Student: The target is the flagellar export protein FliJ from Phyllobacterium. Which site does the nanobody face?

Tutor: Two helical stretches and their connecting loop. Every structure and binding outcome here comes from computation, not experiment.

Student: The target sequence is: MSIKPGSRQSLRGMIKLQVLAKARHEMELSRLNAQFGAITEENAALFRMQNDRFENGAGIVPADLIMKRLETNKAKQAGLSERMVREKRDLLAVSRTIDILRGRLRQLEQEMERAASAEEIEEYVIHTIVGGTSLP

The starting nanobody is: QVQLQESGGGLVQPGGSLRLSCAASGSIVSLLVMGWYRQAPGKQRELVAAINIDGDTIYADSVKGRFTISRDNAKNTVYLQMNSLKPEDTAVYYCTAFNYKTMKYYWGQGTQVTVSS

Predicted structure:
């Protein structure tokens, strides 16, 4: 495997971009979960409104409109759930890519250390053994 | 917190038309349902029409095909177009709104609609 001067920085750059993508997926999941929760709170209010209608007798909101909004909210939450599944899948894929790239970076750094150590030993031998004689 | 301002009532001949308007102001972010009730002398208050934030509507049977409720969410205003008016439609018409975050119902002061020859 050829060690080029830019290969280490290229791997580090790719890892940095993947970490940013991971953070974006995490932020999107948080946003989707908050939207899902807000709809859950609205649905709780809609159920209380149904109970108030029967007890108050002067309720303003017809049962049909409550049911239609609950149906709309159910569809909205289903869509949010589907998006959250996709974001979780993408997040896992990015996390796996980060792990692979970090492994490749570790391997490259070990190879660079071995090459640097071999050069030190070679230079020591040259200066200790060869430097004691006149060369051209 | 929510204030409802009604307009458009009046005196009209049978077969005529009126358009009621109700503008909401104040804490209006969560007005889920707006609508109209009416009350004739000696009678109980009854639903005329209601509309939710998604545009779904419901009408009393006595006004279906003659009345149309609509909503402008940008202006927080609900309209009731009343066509083919009958003497039986004579009543005080009240605008209503429901805020689902506070669980409060709001009522306007009412506007008189009189259908007479």
């Amino acid at each position: 495997m050829s060690i080029k001067p830019g290969s280490r920085q290229s791997l580090r750059g790719m890892i940095k971009l993947q970490v940013l993508a991971k953070a974006r997926h995490e932020m999107e999941l948080s946003r989707l979960n908050a939207q899902f929760g807000a709809i859950t709170e609205e649905n709780a209010a809609l159920f209380r409104m149904q109970n108030d209608r029967f007890e108050n007798g002067a309720g303003i909101v017809p049962a049909d409109l409550i049911m239609k909004r609950l149906e709309t909210n159910k569809a909205k939450q289903a869509g949010l759930s589907e998006r959250m599944v996709r974001e979780k899948r993408d997040l896992l894929a990015v996390s796996r890519t980060i792990d692979i790239l970090r492994g490749r970076l570790r391997q490259l750094e070990q190879e660079m250390e071995r090459a640097a150590s071999a050069e030190e030993i070679e230079e020591y031998v040259i200066h200790t053994i060869v430097g004691g004689t006149s060369l051209p | 917190q929510v204030q409802l301002q009604e307009s458009g009532g009046g005196l009209v001949q049978p077969g005529g038309s009126l358009r009621l308007s109700c503008a909401a102001s104040g804490s209006i972010v969560s007005l889920l349902v707006m609508g109209w009730y009416r009350q004739a002398p000696g009678k109980q208050r009854e639903l005329v029409a209601a509309i939710n934030i998604d545009g779904d509507t419901i009408y009393a049977d006595s006004v279906k095909g003659r009345f149309t409720i609509s909503r402008d969410n940008a202006k927080n205003t609900v309209y009731l177009q009343m066509n083919s008016l009958k003497p039986e439609d004579t009543a005080v018409y009240y605008c209503t709104a429901f805020n689902y975050k506070t669980m409060k119902y709001y009522w306007g002061q009412g506007t008189q609609v009189t259908v007479s020859s």

Numbering is sequential along each chain, without an antibody scheme. Replaced residues are the binder's, and their contact partners the target's. Asp54, in CDR2, forms a salt bridge with Arg69. What affinity change is expected with lysine in place of Asp54?

Tutor: A decrease, with no reliable pose. Lysine probably repels the arginine that aspartate attracts.

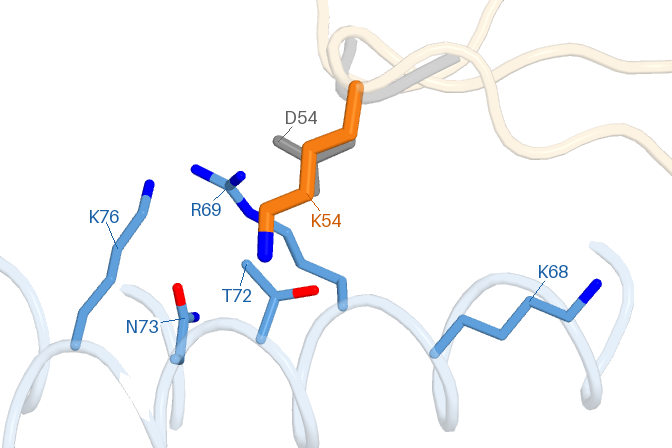
Lysine (orange) in place of Asp54 (gray), overlaid on the earlier pose near target Arg69 and Lys76 (blue). Here and below, any dashes link polar atoms that lie close in one sampled model; the text follows the consensus of the predictions, so the two can differ.

Student: What is the net effect of phenylalanine in place of Leu32, tyrosine of Val33, proline of Ala50 and threonine of Asp54? The originals touch Leu46, Val61, Pro62 and Arg69.

Tutor: A predicted loss in binding. Placement is uncertain, though losing the salt bridge may contribute.

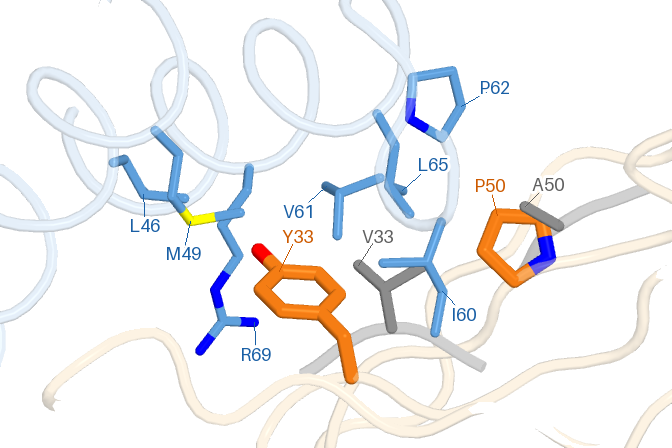
Tyr33 and Pro50 replacements near target Val61 and Pro62.

Student: Ala50 meets Pro62, while CDR3's Phe98 meets Met49 and Val61. Methionine in place of Ala50, lysine in place of Phe98: keep or toss?

Tutor: Either; modelled binding is similar, so the start stays. Met50 retains Pro62 and Lys98 only Met49. A new bridge from binder Asp54 to Lys76 may offset lost packing.

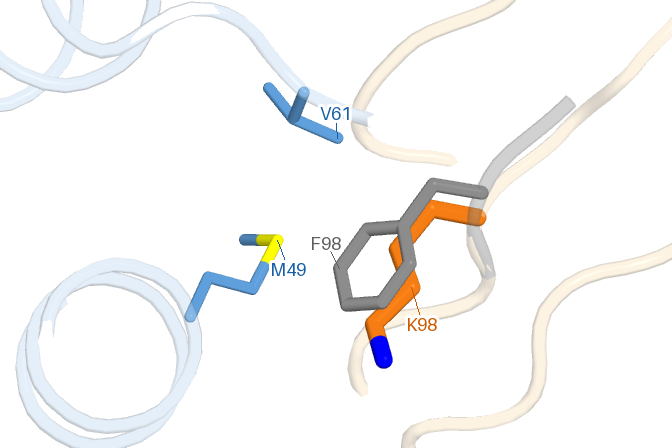
The Lys98 replacement near target Met49 and Val61.

Student: How would leucine in place of Tyr105 and glycine in place of Tyr106 change engagement? Tyr105 hydrogen-bonds to target Asp52 and rests against Ile60; Tyr106 has no lasting partner.

Tutor: Predicted engagement is about unchanged. Leu105 still meets Ile60, suggesting the hydrogen bond is dispensable.

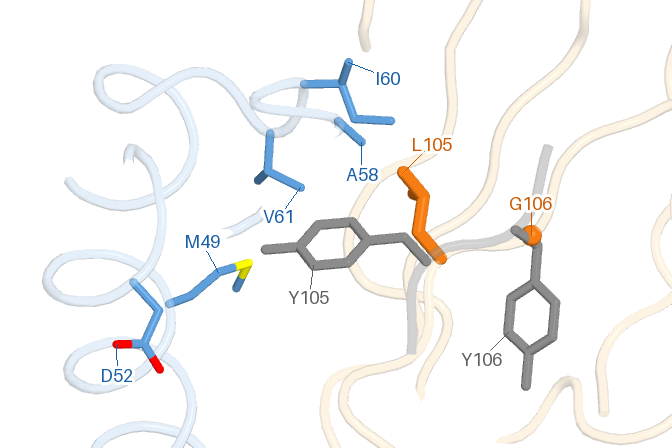
Leu105 and Gly106 replacements, with target Asp52 and Ile60.

Student: How does isoleucine in place of Phe98, against Met49 and Val61, alter recognition?

Tutor: Modelled recognition hardly moves. Isoleucine keeps both partners and adds Ile60, perhaps balancing contacts lost by binder Leu32 and Val33.

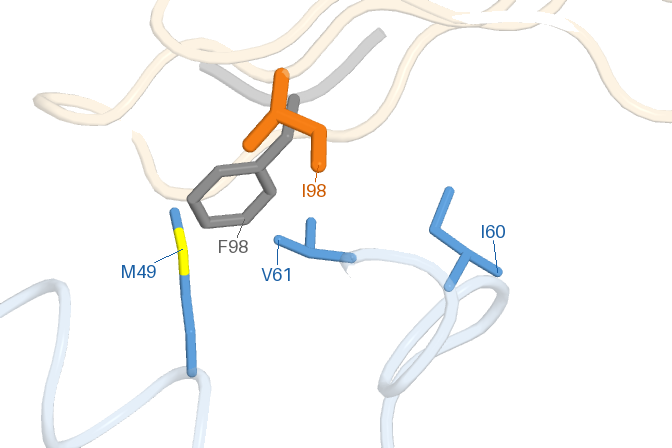
The Ile98 replacement near target Met49, Ile60 and Val61.

Student: What is the expected affinity change with glutamate in place of Ala50, against Pro62?

Tutor: A decrease, without a dependable pose. This nonpolar spot probably accommodates charge poorly.

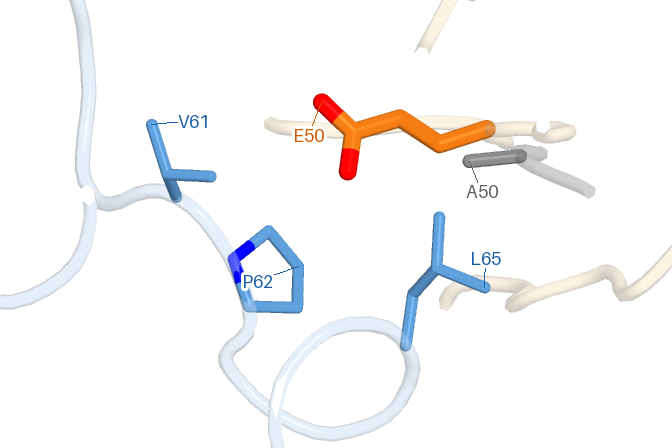
The Glu50 replacement near target Pro62 and Leu65.

Student: What is the net effect of leucine in place of Ala50, asparagine of Thr57, methionine of Tyr100 and glutamine of Tyr106? Ala50 meets Pro62, Thr57 grazes Leu65 and Lys68, and Tyr100 meets Glu42 and Ala45.

Tutor: A computed loss in binding, with no trustworthy structure to assign blame.

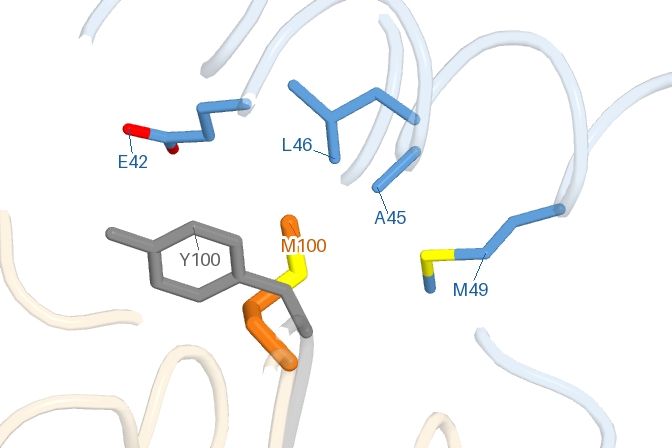
The Met100 replacement near target Glu42 and Ala45.

Student: Aspartate in place of Asn52, valine of Thr57, proline of Ala97 and histidine of Tyr106: keep or toss? Only the first two originals brush the target, around Leu65.

Tutor: Toss; predicted binding worsens. The pose is unresolved, but proline might distort the base of CDR3.

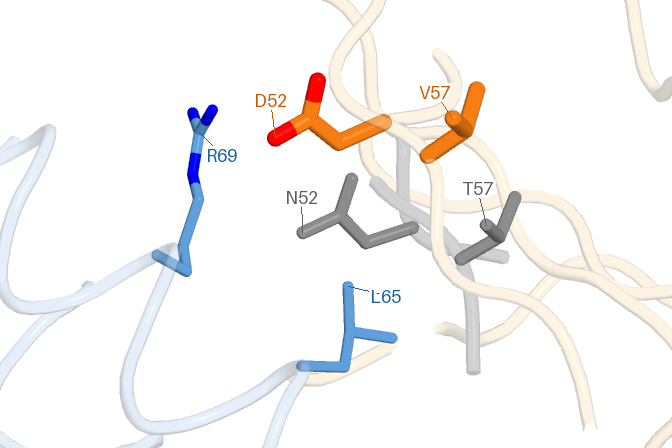
Binder Asp52 and Val57 replacements near target Leu65 and Arg69.

Student: How would phenylalanine in place of Ile53, methionine of Asp54, threonine of Asp56 and valine of Phe98 change engagement? The CDR2 originals face Lys68 and Arg69; Phe98 covers Met49 and Val61.

Tutor: Modelled engagement weakens, and placement is unclear. Removing two acids beside positive residues plausibly contributes.

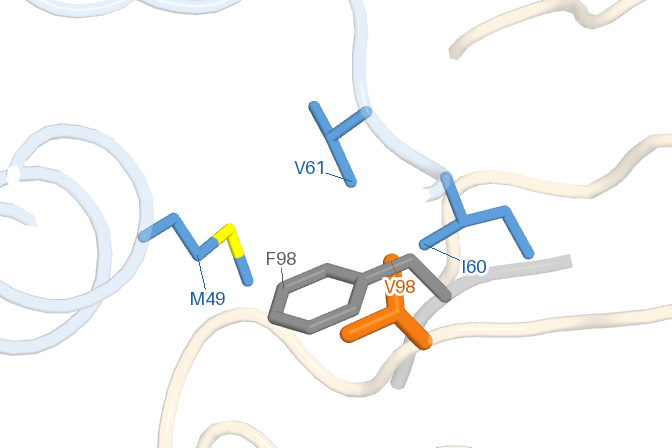
The Val98 replacement near target Met49 and Val61.

Student: Thr96 skims Ile60, and Tyr105 contacts Ile60 and Asp52. How do asparagine in place of Thr96 and glutamate in place of Tyr105 alter recognition?

Tutor: Predicted recognition worsens. No convincing pose emerges, and either replacement could be responsible.

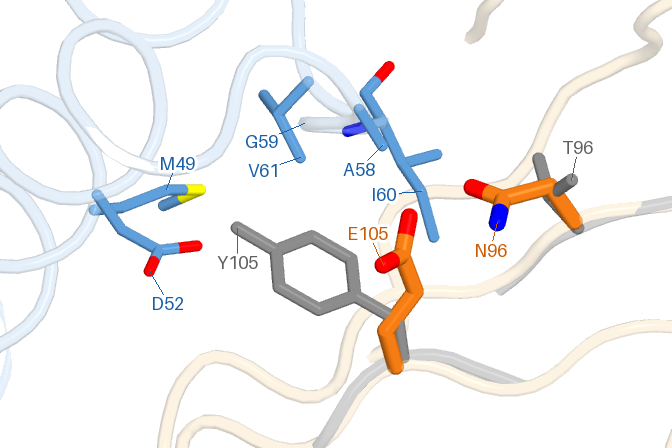
Asn96 and Glu105 replacements overlaid on the earlier pose near target Asp52 and Ile60.

Student: What affinity change is expected with arginine in place of Leu32, glycine of Asn52, histidine of Asp54 and tyrosine of Phe98? The first three originals border Arg69; Phe98 meets Met49 and Val61.

Tutor: A decrease. The geometry is uncertain, but adding positive charge and removing an acid near target Arg69 may hurt.

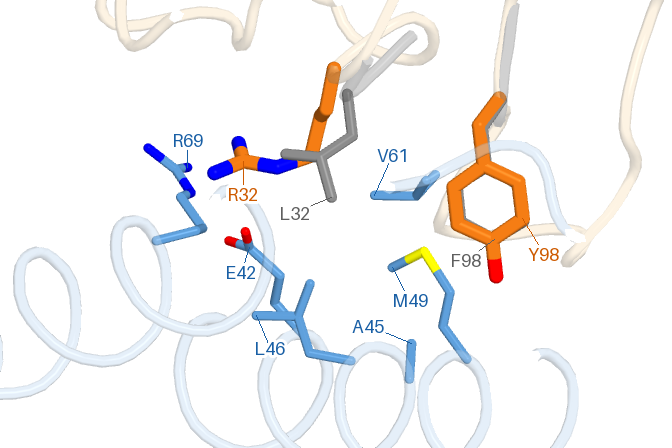
Arg32 and Tyr98 replacements overlaid on the earlier pose near target Met49 and Arg69.

Student: What is the net effect of proline in place of Ile53, which grazes Arg69, and glutamate in place of Tyr105, beside Asp52 and Ile60?

Tutor: A predicted gain in binding, making this mutant the running best. Pro53 rests against Arg69, Glu105 retains Ile60, and binder Asp54 adds Thr72 and a bridge to Lys76. Proline may brace CDR2, though its contribution is not isolated.

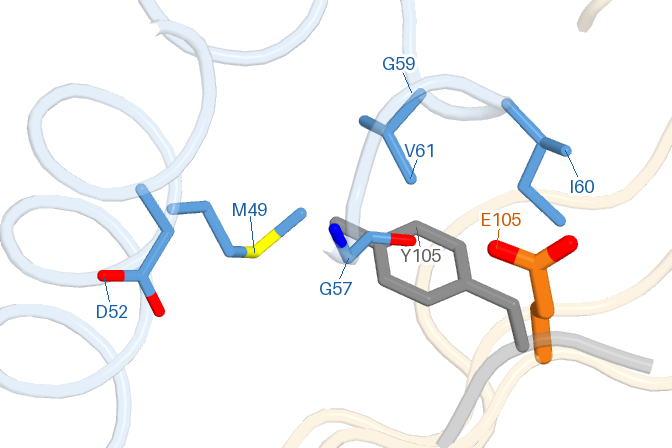
The Glu105 replacement near target Asp52 and Ile60.

Student: Tyrosine in place of Ala50, against Pro62: keep or toss?

Tutor: Toss; computed binding worsens greatly, leaving no credible pose. The rigid ring probably crowds a space that flexible methionine can fit.

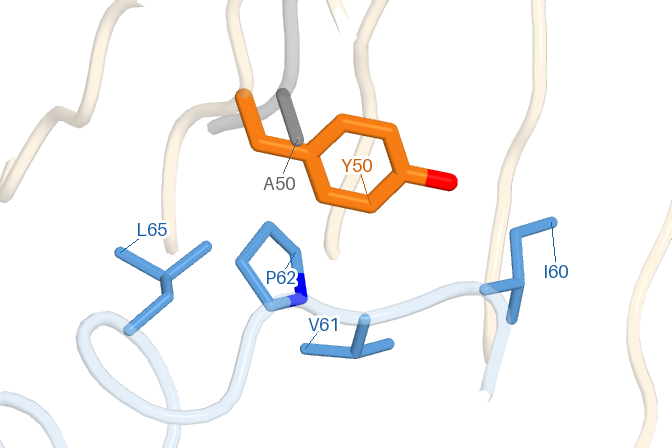
The Tyr50 replacement near target Pro62 and Leu65.

Student: How would histidine in place of Lys101, a CDR3 residue without a regular partner, change engagement?

Tutor: Predicted engagement stays similar, so lysine remains. His101 hydrogen-bonds to Glu42, and the contacts don't explain why that brings no benefit.

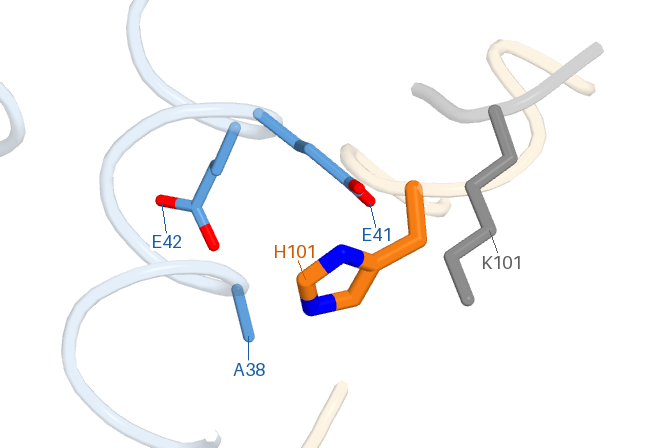
The His101 replacement near target Glu42.

Student: Asp54 now bridges Arg69 and Lys76, while Ile58 touches Pro62, Asp64 and Leu65. How do valine in place of Asp54 and leucine in place of Ile58 alter recognition?

Tutor: Modelled recognition worsens sharply, without a settled pose. Losing both bridges is the likelier cause, though leucine may contribute.

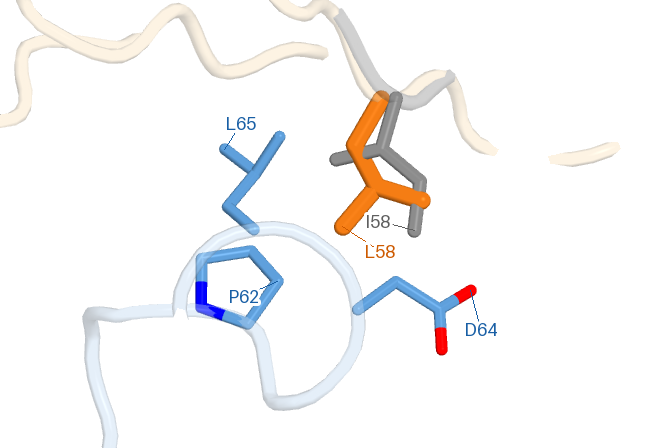
The Leu58 replacement overlaid on the earlier pose near target Pro62, Asp64 and Leu65.

Student: What affinity change is expected with histidine in place of Tyr100, against Glu42?

Tutor: A decrease. His100 touches Glu42 and Ala45, but binder Tyr37 loses its hydrogen bond to the Gly59 backbone, perhaps reflecting a shifted fit.

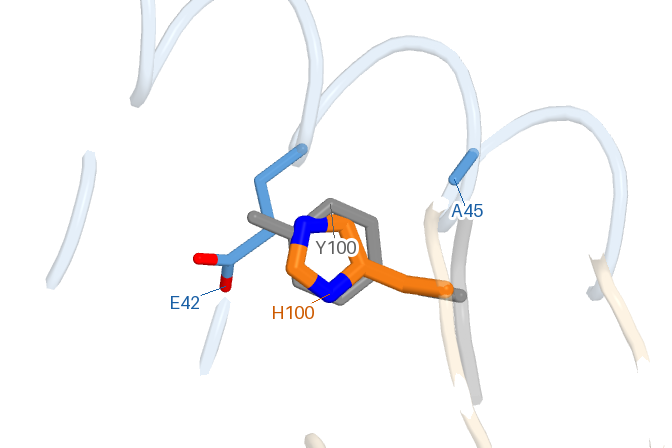
The His100 replacement near target Glu42 and Ala45.

Student: What is the net effect of lysine in place of Ile58, where CDR2 meets Pro62, Asp64 and Leu65?

Tutor: A predicted gain in binding, and it joins the running best. Lysine's long chain preserves those contacts while its charged tip pairs with Asp64, probably explaining the gain.

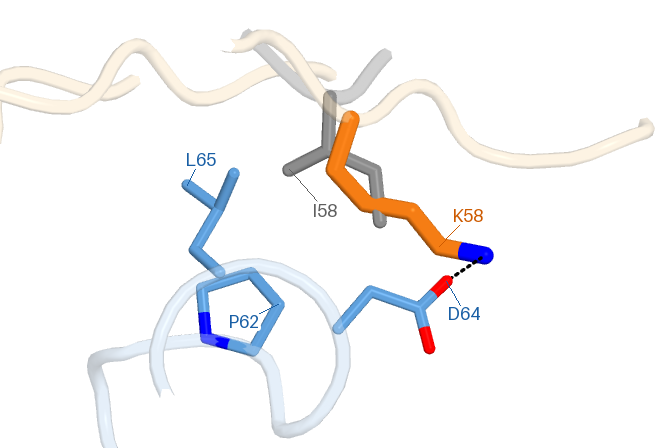
The Lys58 replacement near target Pro62, Asp64 and Leu65.

Student: Serine in place of Ile28, asparagine of Leu31, phenylalanine of Val33 and aspartate of Glu105: keep or toss? Of the three CDR1 originals, only Val33 has a steady partner, Val61. Glu105 touches Ile60.

Tutor: Keep all four; modelled binding improves. Phe33 reaches Leu46, Met49, Val61, Leu65, Ile66 and Arg69, while Asp105 touches Gly57 and Ile60. Ser28 and Asn31 make no lasting contact. Filling the hydrophobic patch between the helices probably helps, but no mutant tests phenylalanine alone.

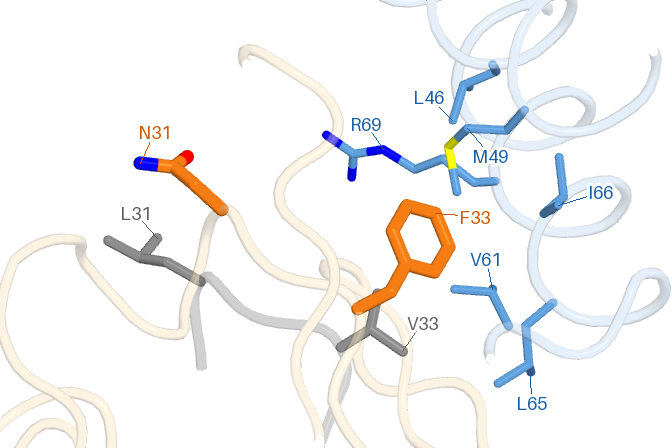
Phe33 and Asn31 replacements, with target Leu46, Met49, Val61 and Ile66.

Student: Which design is best overall?

Tutor: That last mutant, predicted to bind far better than the start, with moderate confidence in its interface. It carries Ser28, Asn31, Phe33, Pro53, Lys58 and Asp105: QVQLQESGGGLVQPGGSLRLSCAASGSSVSNLFMGWYRQAPGKQRELVAAINPDGDTKYADSVKGRFTISRDNAKNTVYLQMNSLKPEDTAVYYCTAFNYKTMKDYWGQGTQVTVSS

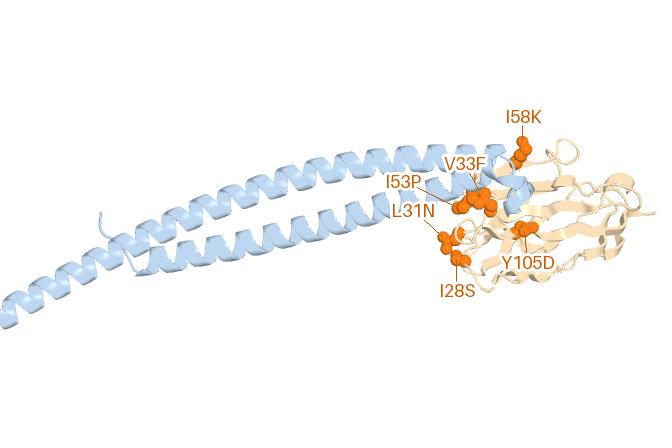
The final complex, with target pale blue, binder pale orange and changed side chains as orange spheres.

Student: What does this target want from a binder?

Tutor: The predictions favor a hydrophobic centre flanked by complementary charges. Binder Phe33 and Phe98 cover the patch around target Met49 and Val61, although position 98 tolerates isoleucine. Framework Tyr37 and Trp107 lie against target Ile60, with Tyr37 hydrogen-bonding to its backbone.

In CDR2, they favor an acid at 54 facing target Arg69 and Lys76, lysine at 58 facing Asp64, and possibly proline at 53. Small alanine suits position 50, and tyrosine fares better than histidine at CDR3 position 100.

They argue against glutamate or tyrosine at 50, and against giving up Asp54: every mutant lacking it is predicted to bind worse.